# Side-chain changes in a minibinder against a glycosyl hydrolase family protein

The target is a glycosyl hydrolase family protein from Acetobacteraceae.

Target sequence: MSSYFSESFNNGVGALNHTWGNGIDTSVRGQVTVSGNSGIMENPWGSAAGHGYGTYSITLSMSGHAPGPAALLWPGNDKWPGPEYDLAEFIGGRPYGTMHFKGSDGNDVYGSIYYNGVDESKVHTYTLDWQPGRLTFSVDGKVYGGFSDNVGRDFDHGGINEVFSIMNRGGGTSITVYDLSYSPSGGGGGAVQAEVTTTGSSTANIDVLSADAVAQANADHGASQYEGLPGWMWPAEARWWDNG

Starting binder sequence: MTNEELEKEIEEKGIFPPVVEAVKANEPVEMYVLEDDDGEKYYLRVSDKDDKFVTIKVYNEDGDLLLIFVLQLD

The predicted pose of the binder on its target:
């Protein structure tokens, strides 16, 4: 039975009082700005620290139009690689969300969801819905994607809870946060099925590697498009050598 | 190369738009093979799709999962 949590920064950093660096600006009531190599975080004292399944929202803007700003959930046990869920970071000209997890070889593996068309210099609410076996990433109520594989369990289900963190890395960027909140999973809480409007606009580059094989793959049941690849790369249904 | 460098290279090579267009057109999607300057190979495949999203997974030659991308279809 998790509790609702919120922080609006009306009294300094509030509950995010695990701090580092010199770029933490709380001089304006109702917001915090983090710049330079600095951050604030709820205390990651163990696997039970922070919050479990539910909906996480952070209302923020970014400055500097470059990598540096980050608004995220950090594993409560403070161990990495581990389950880190980033609601908003910046790379390649737009904000994005990320799921990090520890791979079978012990290294960090991550998945990315690009928030194409979002102007990070404006205030937006970035939302993560964490349910058993599923993450859903949204900006201003629009779903941009999610993961249904490799999702961590919360502490009550044998995994690790998550703590809020706001940080910045670099001298030319900053992140300003106005509000953050957590709502625990309700009785009817499933995947967010928000109606979304997208402008699937893209600036495609020429990719010589893909053009020749697409036409050939359309003719086959998938086998020829995998020729020259290691067997583990073939989908199970295409593995002609493994009938059983 | 690092996963961060690989992510940047994949985006810059413009692989995603042709994948998105093929999925929107309900066409089979090719698996991509990438090679870096040191001769290391990376394998991209579509692992899942629905009417809103397509998921791409990237592996090394040993079969280790390195990166996941979830791309909007519309």
């Amino acid at each position: 039975m998790s509790s609702y949590f919120s922080e609006s920064f009306n009294n300094g950093v509030g509950a995010l009082n695990h701090t580092w660096g010199n770029g933490i600006d709380t001089s304006v009531r109702g917001q915090v700005t983090v710049s330079g190599n600095s951050g604030i975080m709820e205390n990651p004292w163990g696997s039970a620290a922070g919050h479990g399944y539910g909906t996480y929202s952070i209302t923020l803007s970014m400055s500097g139009h470059a990598p540096g700003p980050a608004a995220l959930l950090w594993p409560g046990n403070d161990k990495w690689p581990g389950p880190e869920y980033d609601l908003a970071e910046f790379i390649g000209g737009r904000p994005y969300g990320t799921m990090h997890f520890k791979g079978s070889d012990g290294n960090d593996v991550y998945g990315s969801i690009y928030y194409n068309g979002v102007d990070e210099s404006k205030v937006h609410t970035y939302t993560l819905d964490w349910q058993p076996g599923r993450l859903t990433f949204s900006v201003d109520g629009k779903v941009y994607g999610g993961f249904s594989d490799n999702v961590g369990r919360d502490f009550d289900h044998g995994g690790i809870n998550e703590v809020f963190s706001i940080m910045n890395r670099g001298g030319g960027t900053s992140i300003t946060v106005y509000d953050l909140s957590y709502s625990p999973s309700g009785g009817g809480g499933g995947a967010v099925q928000a109606e979304v409007t997208t402008t699937g606009s893209s600036t495609a580059n020429i990719d010589v590697l893909s053009a020749d094989a697409v036409a050939q793959a359309n003719a086959d049941h998938g086998a020829s498009q995998y020729e020259g690849l290691p067997g583990w790369m073939w989908p199970a249904e295409a593995r002609w050598w493994d009938n059983g | 190369m690092t996963n961060e460098e690989l992510e940047k290279e994949i985006e810059e090579k413009g692989i995603f738009p042709p994948v998105v267009e093929a999925v929107k057109a309900n066409e089979p999607v090719e698996m991509y093979v990438l090679e870096d300057d040191d001769g290391e190979k990376y394998y991209l495949r579509v692992s899942d799709k629905d009417d809103k999203f397509v998921t791409i997974k990237v592996y090394n030659e040993d079969g280790d999962l390195l990166l996941i991308f979830v791309l909007q279809l519309d």

All structures and binding outcomes described here are computational predictions, and none has been measured.

## Met31Pro/Glu40Asn

Applied to the starting binder, the first working design, Met31Pro/Glu40Asn gives lower predicted affinity. Binder loop residue Met31 originally grazes target Tyr226 and Met233, while Glu40, in the binder's second strand, has no stable contact. The variant cannot be placed reliably on the target, leaving the cause unclear.

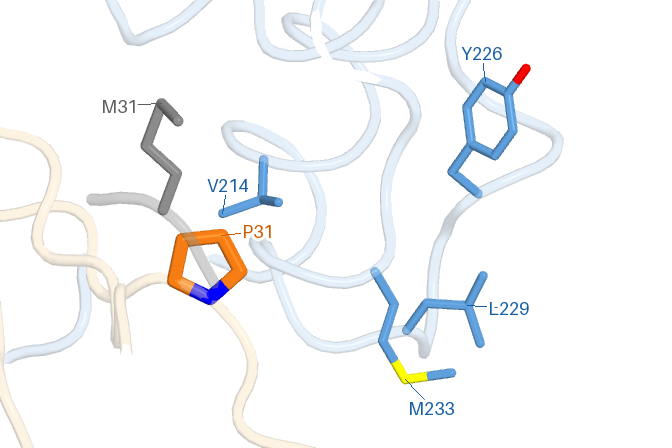
Met31Pro, with the old side chain in gray, the new in orange, and target Val214, Tyr226, Leu229 and Met233 in blue. Throughout, dashed lines are the polar contacts of just the one model drawn; some don't hold up in repeat predictions, and the text doesn't count them.

## Leu65Val

Leu65Val is expected to reduce affinity sharply. The leucine, in a binder loop, rests against target Val109. No dependable complex emerges with valine, but its shorter, β-branched side chain may fail to reach this hydrophobic partner.

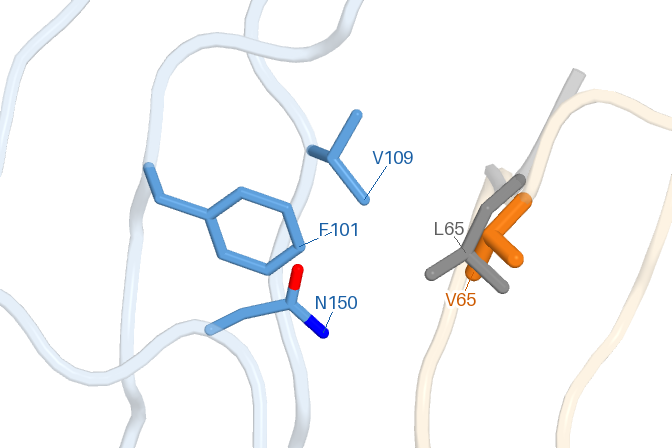
Leu65Val, overlaid on the earlier pose, near target Phe101, Val109 and Asn150.

## Pro17Thr/Asp62Phe

With Pro17Thr/Asp62Phe, predicted affinity is much lower. Neither Pro17, in the binder's second helix, nor its loop residue Asp62 steadily touches the target, and the variant's placement is uncertain. The contacts do not explain this loss.

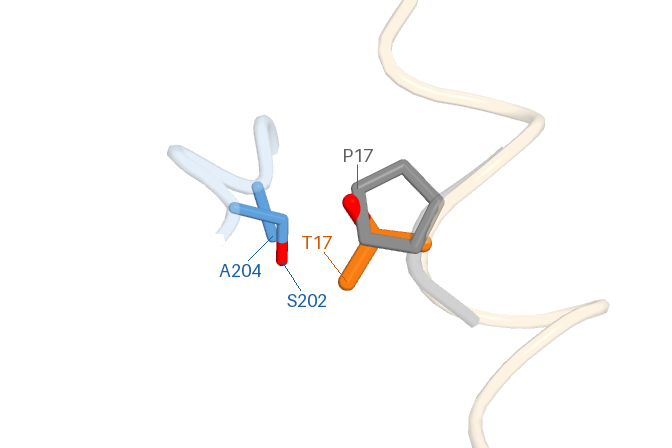
Pro17Thr, overlaid on the earlier pose, with target Ser202 and Ala204.

## Tyr43Trp/Phe53Tyr/Leu65His

Predicted affinity falls steeply for Tyr43Trp/Phe53Tyr/Leu65His. In the working design, Tyr43 meets target Met233, Phe53 lies across the target strand from Val143 to Gly145, and Leu65 meets target Val109. Added bulk or polarity could disturb any of these contacts, but the new interface is unresolved and no change is isolated.

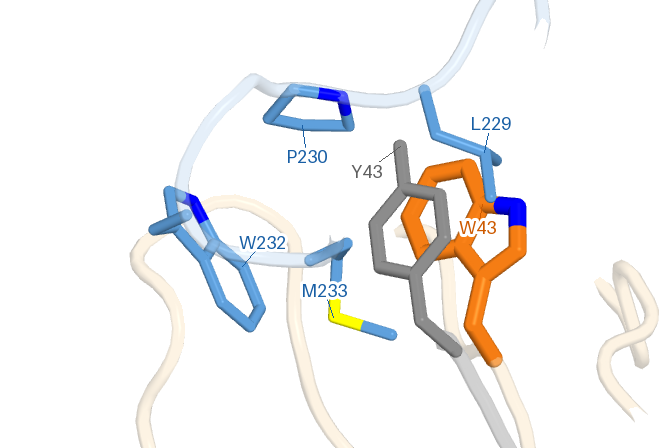
Tyr43Trp, overlaid on the earlier pose, near target Leu229, Pro230, Trp232 and Met233.

## Leu66Lys/Ile68His

The variant Leu66Lys/Ile68His, in the binder's fourth strand, has far lower predicted affinity. Binder Leu66 only brushes the target, whereas Ile68 nestles against target Phe101, Gly111 and Phe147 and pairs its backbone with target Tyr110 and Ser112. The variant has no reliable bound arrangement, plausibly because polar histidine suits this aromatic patch poorly.

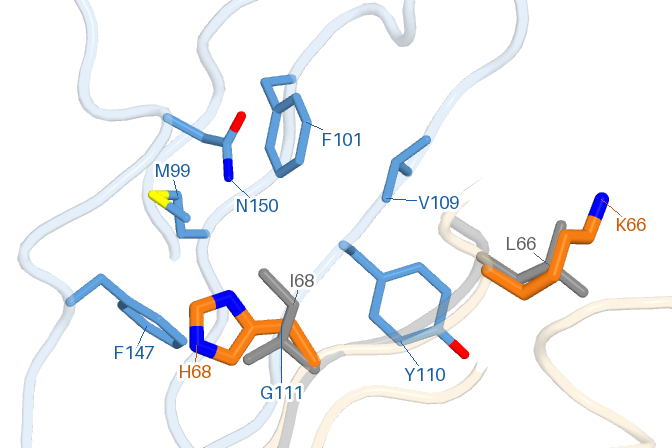
Leu66Lys/Ile68His, overlaid on the earlier pose, near target Phe101, Val109, Tyr110 and Phe147.

## Phe53Trp/Leu67Phe

Phe53Trp/Leu67Phe is expected to reduce affinity greatly. Both changes enlarge binder strand residues that already have partners: target Val143 to Gly145 for Phe53, and target Tyr110 for Leu67. Crowding is possible, although the modelled complex is too uncertain to show it.

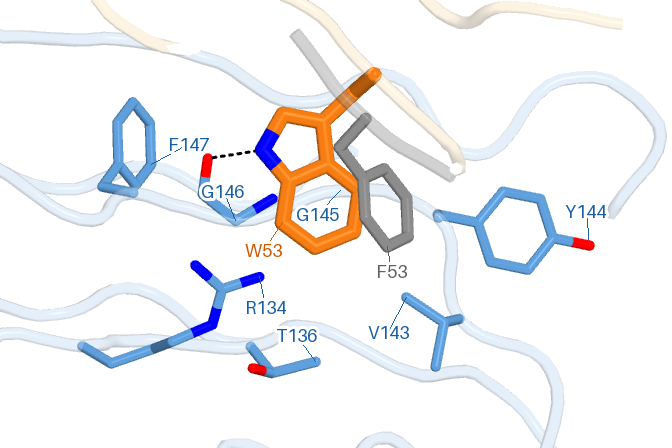
Phe53Trp with target Val143, Tyr144, Gly145 and Phe147.

## Val29Met/Leu66Tyr/Ile68Val

For Val29Met/Leu66Tyr/Ile68Val, predicted affinity is again much lower. Of the original binder residues, only Ile68 engages the target substantially. Valine removes a carbon from beside target Phe101 and Phe147 and may loosen the fit, but without a trustworthy complex the other changes remain possible causes.

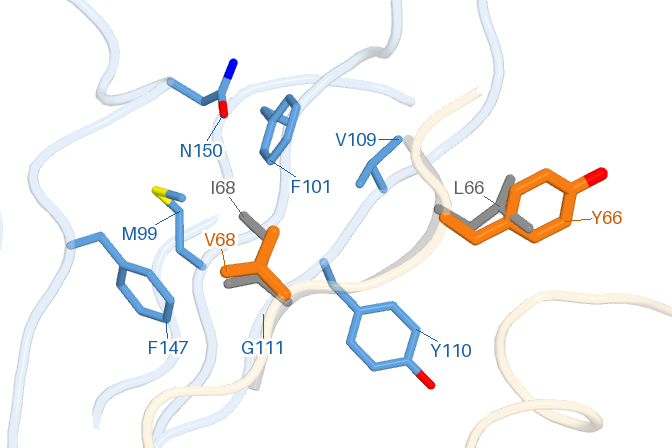
Leu66Tyr/Ile68Val with target Phe101, Val109, Tyr110 and Phe147.

## Asn3Tyr/Tyr32Lys/Gly63Ile

A large drop in predicted affinity follows Asn3Tyr/Tyr32Lys/Gly63Ile. Binder Asn3 hydrogen-bonds to the backbone of target Asp108, binder Gly63 skims target Trp232, and binder Tyr32 has no regular partner. The new contacts cannot be established; losing that bond or restricting the glycine loop might contribute.

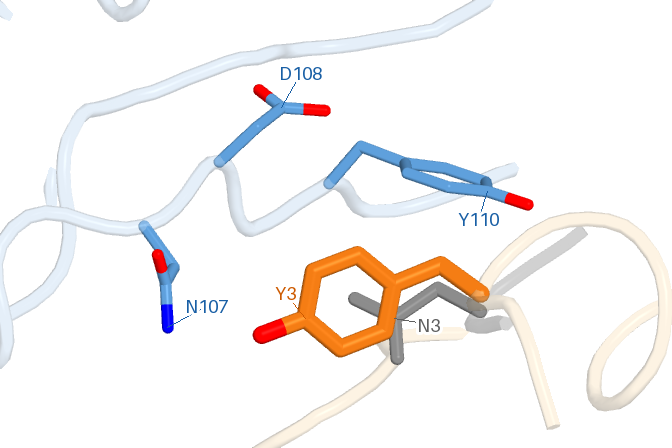
Asn3Tyr, overlaid on the earlier pose, near target Asn107, Asp108 and Tyr110.

## Leu65Lys

Leu65Lys lowers predicted affinity, so the starting sequence remains the working design. A charged side chain replaces the leucine beside target Val109, and the binder's position becomes uncertain. Together with the valine and histidine variants, this suggests that both leucine's shape and its hydrophobicity matter.

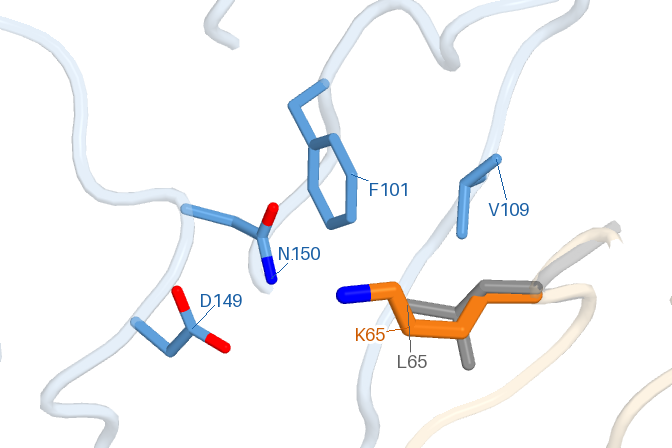
Leu65Lys, overlaid on the earlier pose, near target Phe101, Val109, Asp149 and Asn150.

## Met31Pro/Val33Ile/Asp64Tyr

Met31Pro/Val33Ile/Asp64Tyr is expected to enhance affinity greatly and becomes the working design. The binder shifts, and two marginal positions gain firmer hydrophobic contacts: Pro31 with target Tyr226, Leu229 and Met233, and Ile33, in the first strand, with target Leu229. In a binder loop, Tyr64 lies against target Asp105, probably relieving the repulsion between two aspartates. Binder Arg45, however, now approaches target Arg239.

No single change can take the credit. Pro31 also appears in the unfavorable Met31Pro/Glu40Asn variant, so it does not ensure a gain.

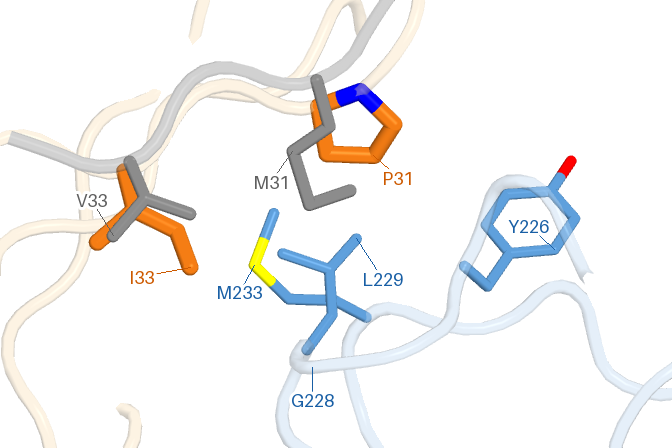
Met31Pro/Val33Ile with target Tyr226, Gly228, Leu229 and Met233.

## Ile68Thr

Relative to the new working design, Ile68Thr has much lower predicted affinity. Threonine keeps the β-branch but offers target Phe101 and Phe147 a smaller, more polar surface, and no convincing complex results. All three replacements tried here are consistent with a need for isoleucine's nonpolar bulk.

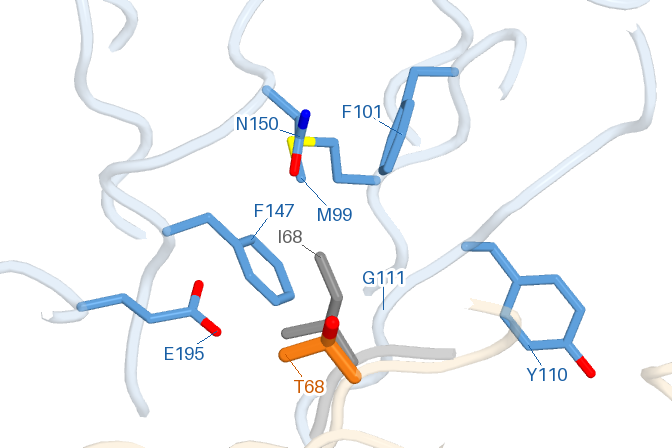
Ile68Thr with target Met99, Phe101, Gly111 and Phe147.

## Arg45Val

Predicted affinity is higher with Arg45Val, which is carried forward. Valine, in the binder's second strand, preserves the contact with target Met233 while removing a positive charge near target Arg239. The relief apparently outweighs two losses elsewhere: binder Asn3's backbone hydrogen bond to target Tyr110, and binder Phe16's contact with target Tyr114.

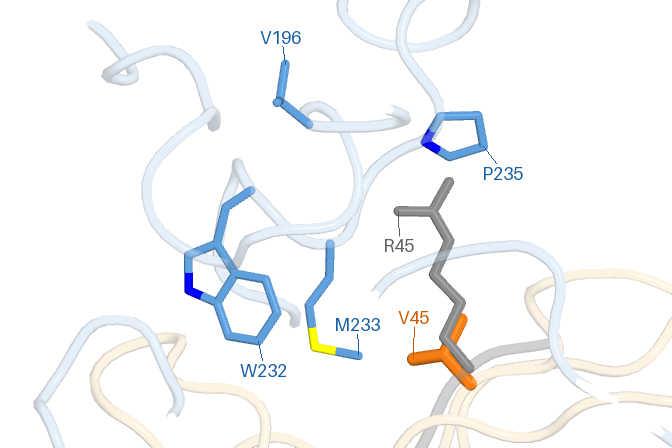
Arg45Val with target Val196, Trp232, Met233 and Pro235.

## Asn3Leu/Pro17Glu

Asn3Leu/Pro17Glu is expected to enhance affinity, and both changes enter the working design. In the binder's first helix, Leu3 gives up asparagine's bond to target Asp108, stays against target Tyr110 and restores the backbone hydrogen bond to it. Binder Glu4 and Phe69 lose contact with target Tyr110 and Ser112, respectively. Leucine may suit the tyrosine ring better, although binder Glu17, which has no consistent partner, could contribute indirectly.

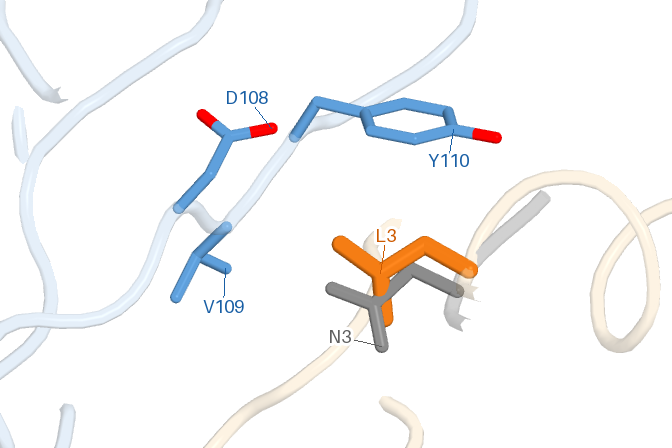
Asn3Leu with target Asp108, Val109 and Tyr110.

## Ile33Leu/Phe53Tyr/Phe69Glu

Ile33Leu/Phe53Tyr/Phe69Glu gives far lower predicted affinity. The original binder residues meet target Leu229, Val143 to Gly145, and Tyr114, respectively; where their replacements sit is uncertain. Glutamate would sacrifice an aromatic contact, and Phe53Tyr recurs in an unfavorable variant, but neither is tested alone.

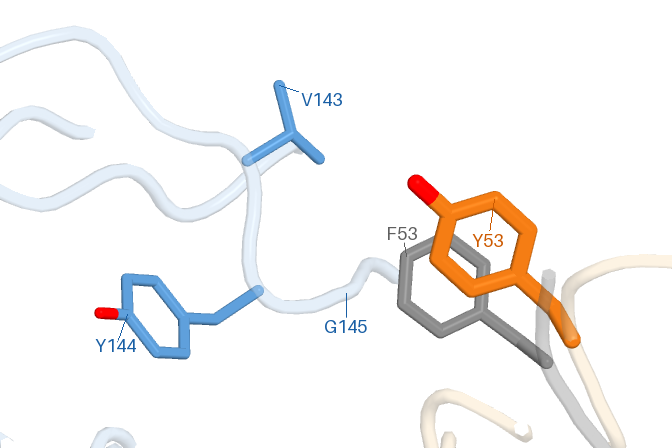
Phe53Tyr, overlaid on the earlier pose, near target Val143, Tyr144 and Gly145.

## Leu3Ile/Val70Tyr

With Leu3Ile/Val70Tyr, predicted affinity is much lower. Binder Ile3 still touches target Tyr110 but loses the backbone hydrogen bond. In the fourth strand, Tyr70 keeps target Ile113, trades target Phe147 for Gly145 and Gly146, and no longer pairs with the backbone of target Ser112. Binder Glu7, Glu11 and Phe53 also lose their links to target Ser112, Arg94 and Val143, respectively. The bulky ring may pry the strands apart, though the helix change could share responsibility.

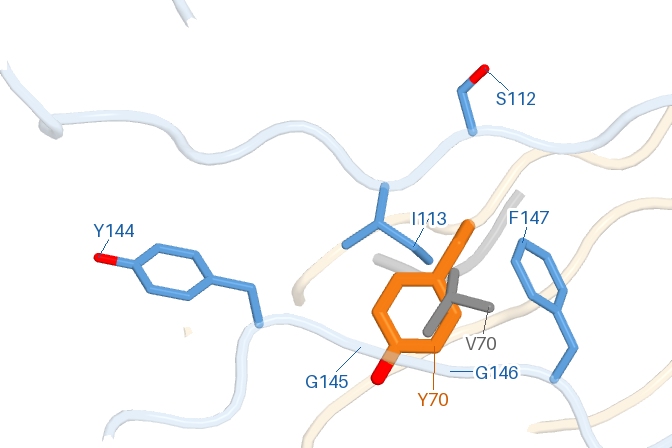
Val70Tyr with target Ser112, Ile113, Gly145, Gly146 and Phe147.

## Asn3Leu/Pro17Glu/Met31Pro/Val33Ile/Arg45Val/Asp64Tyr

The best design overall carries these six changes. Its interface is modelled with confidence, and its predicted affinity is far higher than that of the starting binder.

Final sequence: MTLEELEKEIEEKGIFEPVVEAVKANEPVEPYILEDDDGEKYYLVVSDKDDKFVTIKVYNEDGYLLLIFVLQLD

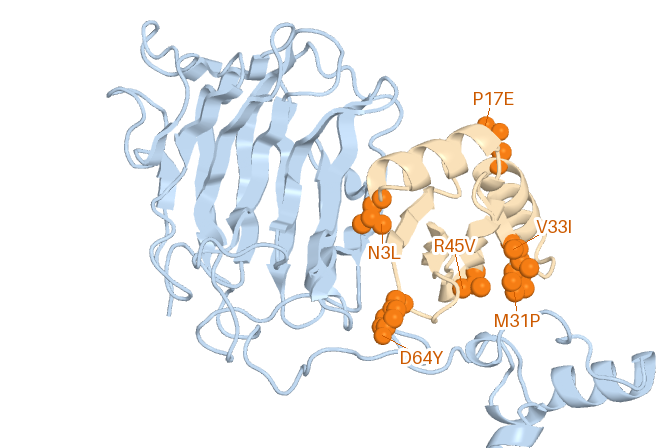
The final complex, with the target pale blue, the binder pale orange and the changed side chains as orange spheres.

The predictions favor a binder strand whose residues 66, 68 and 70 pair with the backbone of target Tyr110 and Ser112. Closely fitted aliphatic side chains accompany it: Leu65 against target Phe101 and Val109, Ile68 against target Phe101 and Phe147, and compact Val70 against target Ile113 and Phe147. The binder's aromatic Phe53 and Phe69 cover target Val143 to Gly145 and Tyr114, respectively. Binder Leu3, Glu7 and Leu67 gather around target Tyr110, with Glu7 supplying hydrogen bonds, while binder Glu11 and Lys57 form salt bridges with target Arg94 and Asp149.

Around target Leu229 to Met233, the models favor nonpolar or aromatic residues at binder positions 31, 33, 43, 45 and 59. They appear to disfavor like charges near target Asp105 and Arg239, smaller or polar residues at binder positions 65 and 68, and, less certainly, extra bulk at positions 53 and 70.